The binder covers a mixed surface made of helices and the loops that join them. Acidic side chains lie on one side, several arginines on the other, and small or nonpolar residues in between. The target is the Lipoprotein SmpA/OmlA domain-containing protein from Rhodospirillaceae, and the binder is an antibody Fv with a heavy chain (HC) and a light chain (LC). Structures and binding effects alike are computed estimates, and none has been tested by experiment.

Target sequence: MRMEQFKTLTPDDVVGLLGSPSAVTLRGMATIWEYRGKACTFYISFYPEIPGDKLRVLGVEIDGGIAETLCLNRLRESGRPHGR

Starting binder sequence: VH: QVQLVESGGGVAQPGRSLRLSCAASGFTFSVWDMHWVRQAPGKGLEWVAGIEPFSGDTYYTDSVKGRFTISRDNSRSTLYLDINSLRAEDTAVYYCARAIYTGGNLYFDLWGLGTLVTVSS VL: DIQVTQSPSSLSAFVGDRVTITCRASQGIGNNLNWYQQKPGRAPKLLISSASNLQRGVPSRFTASGSGTHFTLTISSLQPEDFATYYCQQLNDDGTVAFGGGTKVDIK

Folding the sequences together gives this model.
């Protein structure tokens, strides 16, 4: 899973992948979600889509010393084993 | 606005095959965990199968392993269940559901209306 | 795999009654237990996620609690629209999903 796959997702889509954010901050027109992991923090910036004001992911950023794909996979996969 | 619509149910003889379809709309299907849950007449809910986004990893209840195949077509926003070697105990309403997966928990926040599969000789 | 057992399997109650439904897991599952309502001929509806989180649009008379192996769903004052079957559900370590056997709540 890579950061670019989050672009244009809605808040509901992100909740489906990662669950509820650790923190939510409003900055002007942006709604910023923070996902705090053990070795990384993933930030998602939502902006209103024009027309309609529907929030979409416009920006994504990882802060931490591990690879992007490892960060995102750990945030999503905590606790779930593979089946079959 | 956000919905799941199942189709492909019907009456079939034992040993035959069916394909169930679930059309998704109003959300980004390709990034969601998708599942099938069935309910035999007068009985409780039984989870059948699930498929992850991205990895495509699949999971099955023991009673359907080797006979059922869950798959998805993200370009058509459609979930499938291929049911082979049908048995009388497969008679049920089959629901399509999307799941939220977080922190070791998985729960179904959106369900379709279901499609009935009847297996009779 | 973890077994989940609901009790009672059925109950009858008057409008206005307080109703409690129990779900027990054979092993500890933290707070990873969810509750659904199903009316006849309808799909299930999510009521509670993660043991106690009330879903949007669910009336405040529904409450839930528990952790580990013991979980409850309570309806503080039963209404006519609450007559339904209720299911608990959890995720197994192998990625399979288990539902409880259900609790049917009937009008008396």
């Amino acid at each position: 899973m890579r950061m670019e796959q989050f672009k244009t997702l809605t808040p509901d889509d992100v909740v489906g992948l990662l669950g509820s954010p650790s923190a939510v901050t409003l900055r002007g027109m942006a709604t910023i979600w923070e996902y705090r992991g053990k070795a990384c923090t993933f930030y998602i910036s939502f902006y209103p889509e024009i027309p309609g004001d529907k929030l979409r992911v416009l920006g994504v950023e990882i802060d931490g010393g591990i690879a992007e794909t490892l960060c995102l996979n750990r945030l999503r996969e905590s606790g779930r084993p593979h089946g079959r | 606005q956000v919905q799941l619509v199942e189709s492909g149910g019907g009456v079939a003889q034992p040993g035959r095959s069916l394909r169930l379809s679930c059309a998704a709309s109003g959300f980004t299907f390709s990034v969601w965990d998708m599942h099938w849950v069935r309910q035999a007449p007068g009985k409780g809910l039984e989870w059948v199968a699930g498929i992850e986004p991205f990895s495509g990893d699949t999971y099955y209840t023991d009673s359907v392993k080797g006979r059922f195949t869950i798959s998805r077509d993200n370009s058509r926003s459609t979930l499938y269940l291929d049911i082979n070697s049908l048995r009388a105990e497969d008679t049920a309403v089959y629901y399509c559901a999307r799941a939220i997966y977080t922190g070791g928990n998985l729960y179904f926040d959106l369900w379709g209306l279901g499609t009935l599969v009847t297996v009779s000789s | 795999d973890i077994q989940v057992t609901q009790s009672p399997s059925s109950l009858s109650a008057f409008v206005g009654d307080r109703v409690t439904i129990t779900c027990r897991a054979s092993q500890g599952i933290g707070n990873n237990l969810n509750w659904y309502q199903q009316k006849p001929g309808r799909a299930p509806k999510l009521l509670i996620s993660s043991a106690s989180n009330l879903q949007r649009g669910v009336p405040s008379r529904f409450t839930a609690s528990g952790s580990g192996t013991h979980f409850t769903l309570t309806i503080s004052s039963l209404q006519p629209e609450d007559f339904a079957t209720y299911y608990c559900q959890q995720l197994n370590d192998d990625g399979t999903v288990a539902f409880g056997g259900g609790t049917k709540v009937d009008i008396k």

Numbering runs sequentially along each chain, so it will not match standard antibody schemes. In the starting model, HC W32 lies against target D12, D13 and G16, while HC D33 forms salt bridges with target R76 and R80. HC F54 covers target L17, and HC I100 rests on target V15. Each mutant below is compared with the parent sequence, meaning the best design at that point.

### Mutant 1: HC 31 and 104

What happens when HC V31→Y in CDR-H1 is joined by HC G104→A in CDR-H3? Predicted binding is weaker, so the parent sequence stays. V31 had rested against target L9, D13 and L17, and G104 had only grazed target G79. The model finds no reliable placement for either new residue. One possibility is that the added bulk fits poorly, but the pair cannot show which mutation matters.

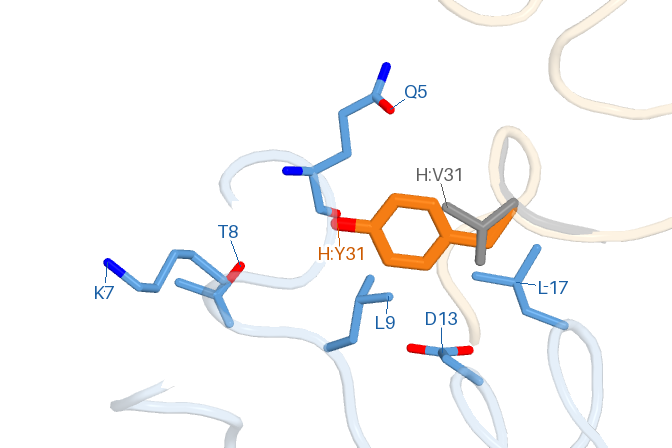
HC V31→Y, old side chain gray and new one orange, laid onto the earlier pose near target residues Q5, K7, T8, L9, D13 and L17 in blue. Each close-up shows one of several predicted models, with close polar atoms joined by dashes; the discussion ignores those that don't recur across predictions.

### Mutant 2: HC 27 and 59, LC 93

Could three mutations at the rim, HC F27→W + HC Y59→K + LC D93→R, change the outcome? The modelled interaction gets much stronger, and this mutant becomes the parent sequence. The new side chains do little visible work: W27 has no lasting target contact, K59 only grazes target R84, and R93 skims target P81, H82 and G83. Elsewhere, HC F54 now reaches target R76, and the side chain of HC T102 hydrogen-bonds to the backbone of target S20. In exchange, HC E52 loses its salt bridge with target R80. These contacts don't explain so large a gain, and no single mutation can claim it.

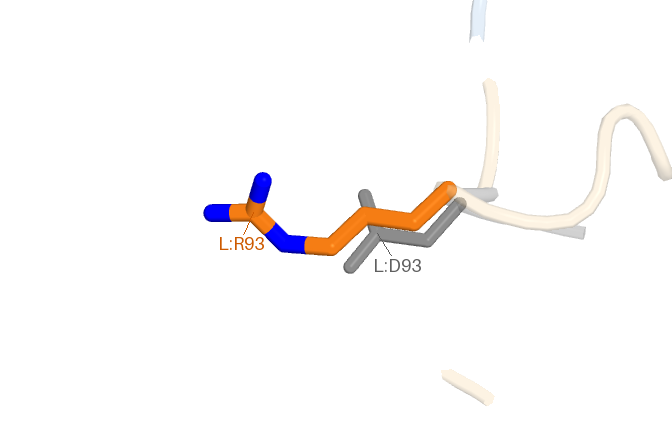
LC D93→R, with the old binder laid onto the new pose and no target residue close enough to be drawn.

### Mutant 3: HC 33

Does CDR-H1 tolerate an aromatic ring in place of an acid, HC D33→Y? This mutation is predicted to impair binding severely, and the parent sequence is kept. D33 had formed salt bridges with target R76 and R80, whereas Y33 has no dependable modelled position. The likely reason is charge: tyrosine is neutral and cannot replace the acid between two arginines.

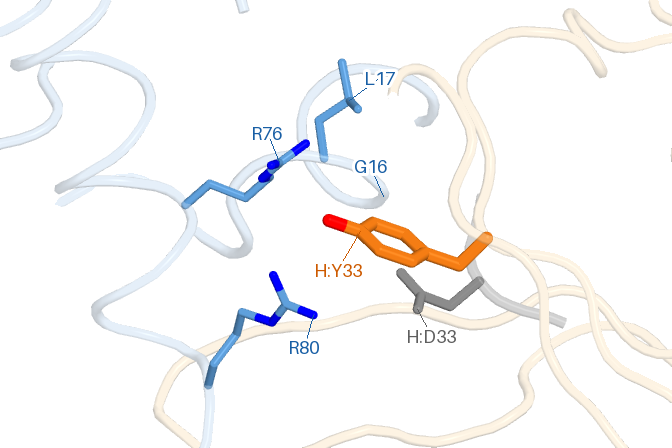
HC D33→Y near target residues G16, L17, R76 and R80.

### Mutant 4: HC 104

What does a branched nonpolar side chain do in CDR-H3, with HC G104→V? Predicted binding is much weaker, and the parent sequence carries on. G104 had paired backbone to backbone with target G79. With V104, the model no longer gives a trustworthy pose. Glycine has no side chain beyond a hydrogen, so valine's bulk may disturb that close approach.

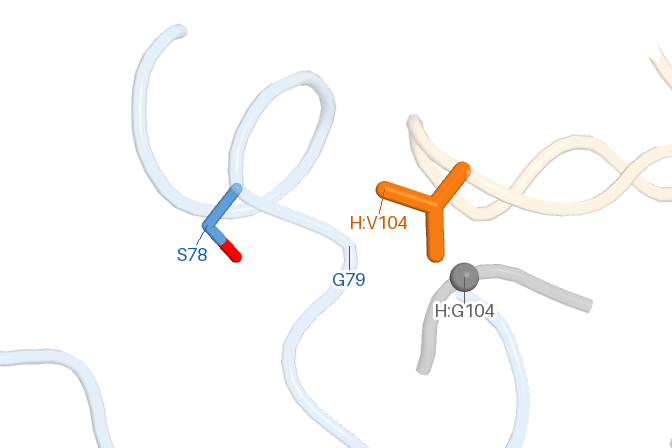
HC G104→V near target residues S78 and G79.

### Mutant 5: HC 104 again

Would a charged side chain fare differently at the same place, HC G104→D? It is also predicted to impair binding by a wide margin, so the parent sequence is unchanged. The starting contact is the same backbone pairing with target G79, and D104 cannot be placed with confidence either. Since a nonpolar and a charged replacement both do badly, their shared bulk is a more likely cause than their differing polarity.

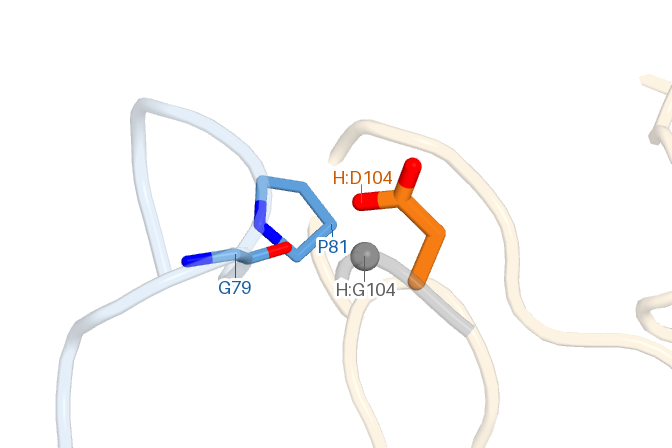
HC G104→D near target residues G79 and P81.

### Mutant 6: HC 33 and 100

Can a second tyrosine in CDR-H3 change the picture, as in HC D33→Y + HC I100→Y? The modelled interaction gets far weaker, and the parent sequence remains. D33 had bridged target R76 and R80, while I100 had rested on target V15. Neither tyrosine settles into a clear position. D33→Y alone already gives a large predicted loss, probably through the missing charge, so this mutant says little about I100→Y itself.

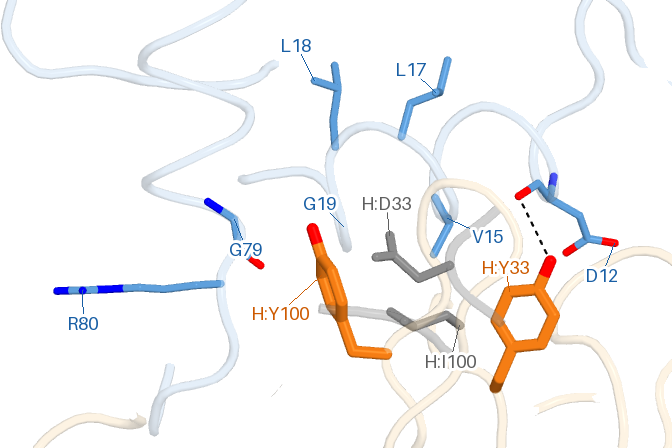
HC I100→Y and HC D33→Y near target residues D12, V15, L17, L18, G19, G79 and R80.

### Mutant 7: HC 104 and LC 95

What if HC G104→T is paired with LC G95→L in CDR-L3? Predicted binding drops sharply, leaving the parent sequence in place. T104 does touch target G79, but the backbone pairing made by G104 is gone. L95 makes no lasting contact where G95 had lightly met target P81. The whole pose shifts: HC D33 loses target R80, and HC T102 loses its hydrogen bond to the backbone of target S20. Added bulk at 104 could again be responsible, though LC G95→L may contribute.

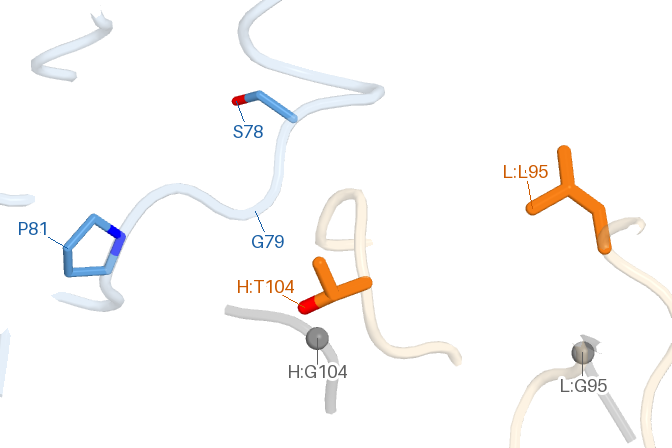
HC G104→T and LC G95→L near target residues S78, G79 and P81.

### Mutant 8: HC 101

Can a small polar side chain stand in for a large aromatic one in CDR-H3, HC Y101→N? Predicted binding is weaker, though the drop is not among the largest, and the parent sequence holds. Y101 had lain against target R80 and P81. N101 instead hydrogen-bonds through its own backbone to target R76. The pose moves, and HC D33 loses its salt bridge with target R80. Asparagine offers much less surface than tyrosine, which may be why the new hydrogen bond does not compensate.

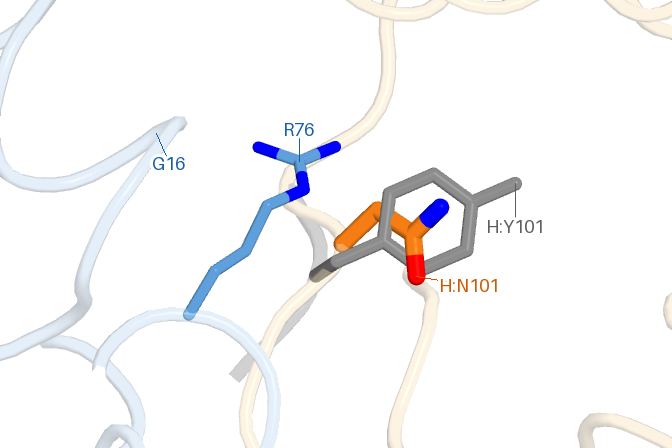
HC Y101→N, with the old binder laid onto the new pose, near target residues G16 and R76.

### Mutant 9: HC 98, 100 and 101

How does CDR-H3 respond to three mutations at once, HC R98→K + HC I100→S + HC Y101→F? The combination is predicted to impair binding strongly, and the parent sequence is retained. R98 had grazed target D12, I100 had covered target V15, and Y101 had lain on target R80 and P81. None of the replacements has a reliable modelled position. Serine is smaller and more polar than isoleucine, so it may suit V15 poorly, but the three effects cannot be separated.

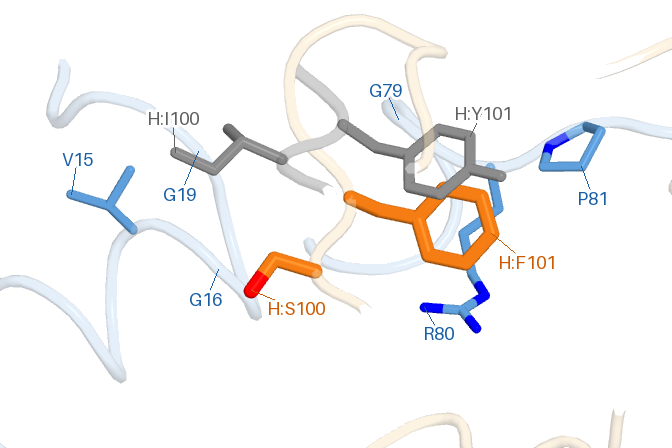
HC Y101→F and HC I100→S near target residues V15, G16, G19, G79, R80 and P81.

### Mutant 10: HC 32

Is a polar, flexible side chain enough in CDR-H1, HC W32→Q? The modelled interaction becomes much weaker, so the parent sequence stands. W32 had spread over target D12, D13 and G16 and hydrogen-bonded to D13. Q32 has no confident placement. Glutamine can still hydrogen-bond, so the loss of tryptophan's broad aromatic surface is the likelier problem.

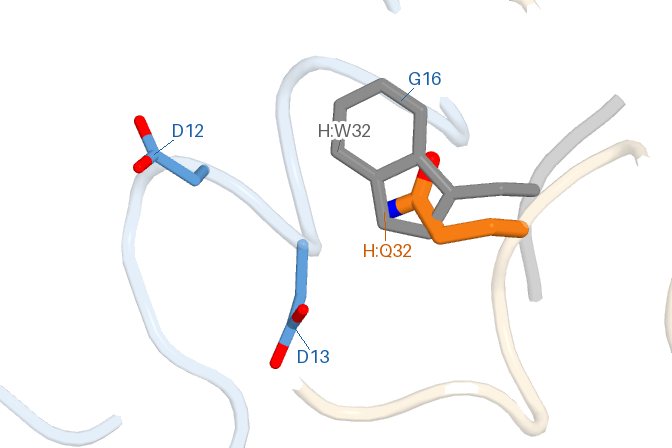
HC W32→Q near target residues D12, D13 and G16.

### Mutant 11: HC 101 and 102, LC 93

What follows from HC Y101→T + HC T102→N + LC R93→I? Predicted binding is far weaker, and the parent sequence goes forward. T101 still touches target R80 and gains a backbone pairing with target G19. N102 stays against G19 but loses the side-chain hydrogen bond to the backbone of target S20. I93 only skims target H82 and G83. HC E52 regains its salt bridge with target R80, while HC F54 lets go of target R76. The smaller side chain at 101 may be part of the cost, but the mutations arrive together.

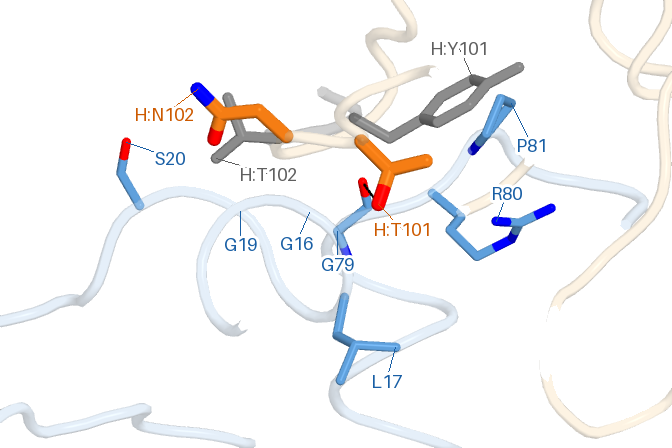
HC Y101→T and HC T102→N near target residues G16, L17, G19, S20, G79, R80 and P81.

### Mutant 12: HC 33 again

If the negative charge is kept, does length matter, as in HC D33→E? Predicted binding falls by a large margin, and the parent sequence remains. D33 had bridged target R76 and R80, yet E33 finds no dependable position beside them. Glutamate carries the same charge on a longer side chain, so the shorter acid probably fits this spot better.

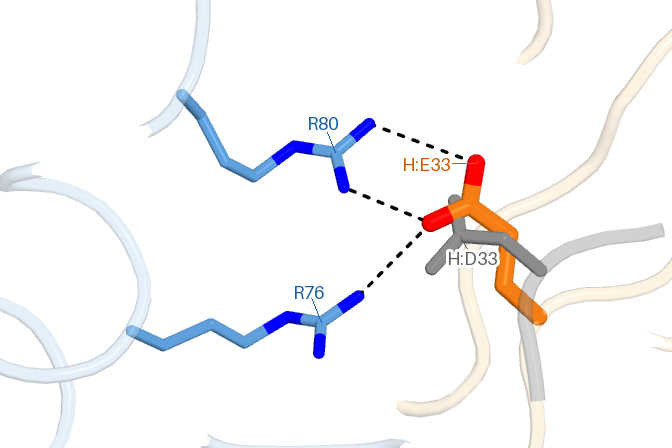
HC D33→E near target residues R76 and R80.

### Mutant 13: HC 53 and 101, LC 95

What becomes of the interface with HC P53→R + HC Y101→F + LC G95→D? This mutant is predicted to bind much more weakly, and the parent sequence is kept. P53 had brushed target R76, Y101 had covered target R80 and P81, and G95 had lightly met P81. All three replacements lack a clear pose. R53 would place a positive charge near positively charged R76, a plausible source of repulsion, but the separate contributions are unknown.

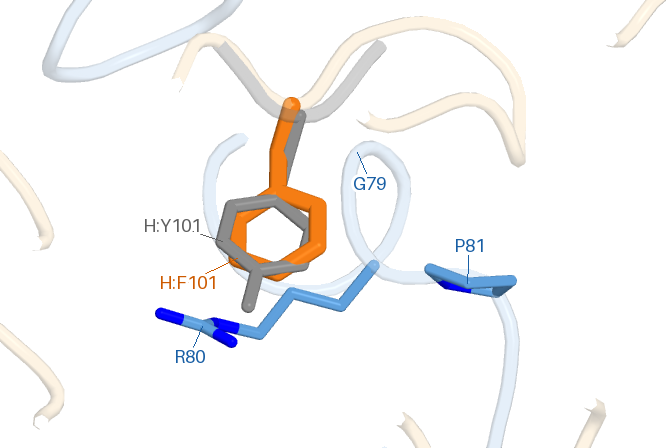
HC Y101→F near target residues G79, R80 and P81.

### Mutant 14: HC 54, LC 56 and 93

Does adding a hydroxyl in CDR-H2 help when the light chain changes too, in HC F54→Y + LC R56→F + LC R93→T? The modelled interaction gets weaker, and the parent sequence continues. Y54 stays on target L17 but no longer covers target R76. F56, in CDR-L2, loses the salt bridge R56 had made with target D12, while T93 grazes the same residues as R93. Losing a positive charge opposite D12 is a reasonable suspect, though not an isolated one.

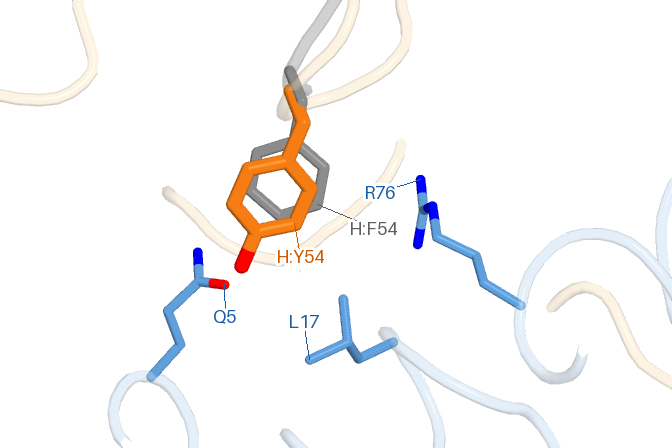
HC F54→Y near target residues Q5, L17 and R76.

### Mutant 15: HC 28, 53 and 102

Can leucines replace two threonines, with an arginine added, in HC T28→L + HC P53→R + HC T102→L? Predicted binding is much weaker, and the parent sequence is unchanged. T28 had hydrogen-bonded to target D13, P53 had brushed target R76, and T102 had met target G19 while its side chain bonded to the backbone of target S20. No new residue has a trustworthy position. Leucine's side chain cannot form hydrogen bonds, which may explain part of the loss, but P53→R clouds the reading.

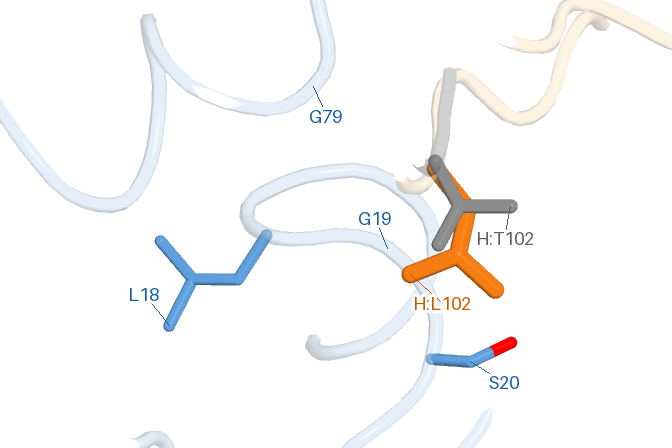
HC T102→L, laid onto the earlier design's pose, near target residues L18, G19, S20 and G79.

### Mutant 16: HC 31 alone

What does a nonpolar ring do in CDR-H1, HC V31→F? This mutation is predicted to improve binding, and the mutant becomes the parent sequence. V31 had touched target D13 and L17; F31 covers both and adds L9. Phenylalanine's larger nonpolar surface plausibly suits the two leucines. Around it, HC R98 gains a salt bridge with target D12 and HC W32 reaches target V15, while W32 gives up its hydrogen bond to D13 and HC D33 loses its link to R76.

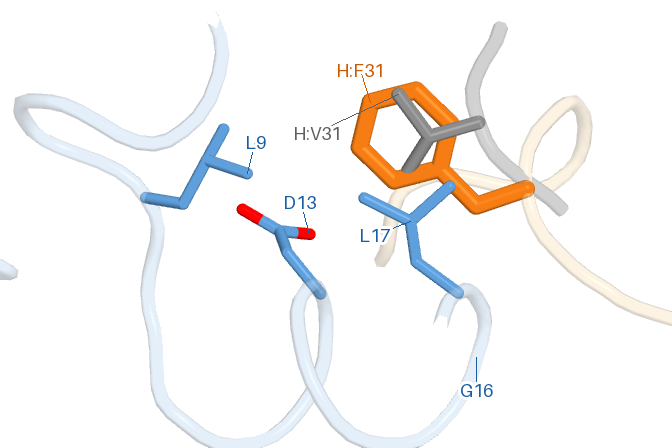
HC V31→F near target residues L9, D13, G16 and L17.

### Mutant 17: HC 100 and LC 91

Do two small nonpolar swaps, HC I100→V + LC L91→V, make any difference? The modelled interaction gets stronger, and this mutant is carried forward. V100 still covers target V15, and V91 stays on target P81 while its backbone hydrogen-bonds to target R84. HC D33 again bridges target R76, and HC T102 and LC R93 gain backbone pairings with target G79 and H82. The slimmer side chains may let the chains settle closer, but the gain belongs to the pair.

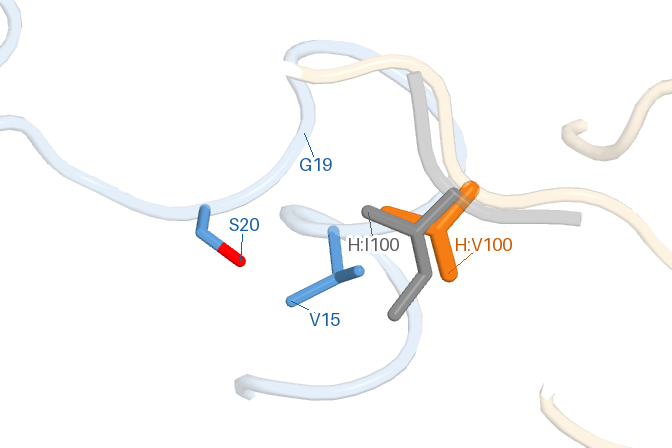
HC I100→V near target residues V15, G19 and S20.

### Mutant 18: HC 101 again

Might an acid do well close to the target's arginines, HC Y101→D? Predicted binding is far weaker, and the parent sequence stays. Y101 had covered target R80 and P81, while D101 has no confident pose. A negative charge might have been expected to suit R80, so the lost aromatic surface seems to matter more here.

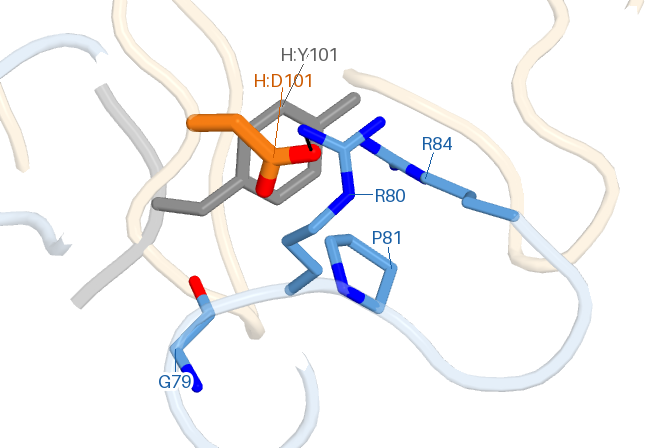
HC Y101→D near target residues G79, R80, P81 and R84.

### What this target wants from a binder

The best design is therefore the mutant with HC I100→V + LC L91→V, built on the earlier gains at HC 27, 31 and 59 and LC 93. Its predicted binding is far stronger than that of the starting binder.

Final binder sequence: VH: QVQLVESGGGVAQPGRSLRLSCAASGWTFSFWDMHWVRQAPGKGLEWVAGIEPFSGDTKYTDSVKGRFTISRDNSRSTLYLDINSLRAEDTAVYYCARAVYTGGNLYFDLWGLGTLVTVSS VL: DIQVTQSPSSLSAFVGDRVTITCRASQGIGNNLNWYQQKPGRAPKLLISSASNLQRGVPSRFTASGSGTHFTLTISSLQPEDFATYYCQQVNRDGTVAFGGGTKVDIK

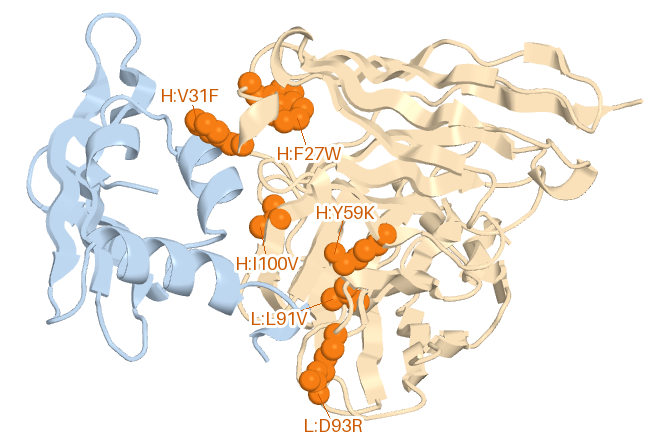
The whole final complex, target pale blue and binder pale orange, with the side chains that differ from the start as orange spheres.

The predictions favor a heavy chain that matches each part of this surface in kind. Over target L9 and L17, they favor nonpolar aromatics: F at HC 31, and F at HC 54, where Y was tried only in company. Over D12, V15 and G16, they favor the broad ring of W at HC 32. Opposite R76 and R80, they favor a short acid, D at HC 33, since both the neutral Y and the longer E do badly.

In CDR-H3, a modest nonpolar side chain at HC 100 suits V15. Y at HC 101 covers R80 and P81, and both N and D are weaker there when tried alone. G at HC 104 keeps the backbone close to G79; V and D fail alone, and A and T appear only in weaker combinations.

Other lessons are less certain. T at HC 28 and HC 102 offers hydrogen bonds to D13 and S20, but its replacements always came with other mutations. R at LC 93 belongs to the best design, though its own share of the gain is unknown. R at HC 53 appears only in much weaker combinations, so adding positive charge near R76 looks unwise but remains unproven.

Above all, the predictions advise against side chains at HC 104, against losing the acid or lengthening it at HC 33, and against trading the large aromatics at HC 32 and HC 101 for small or polar groups.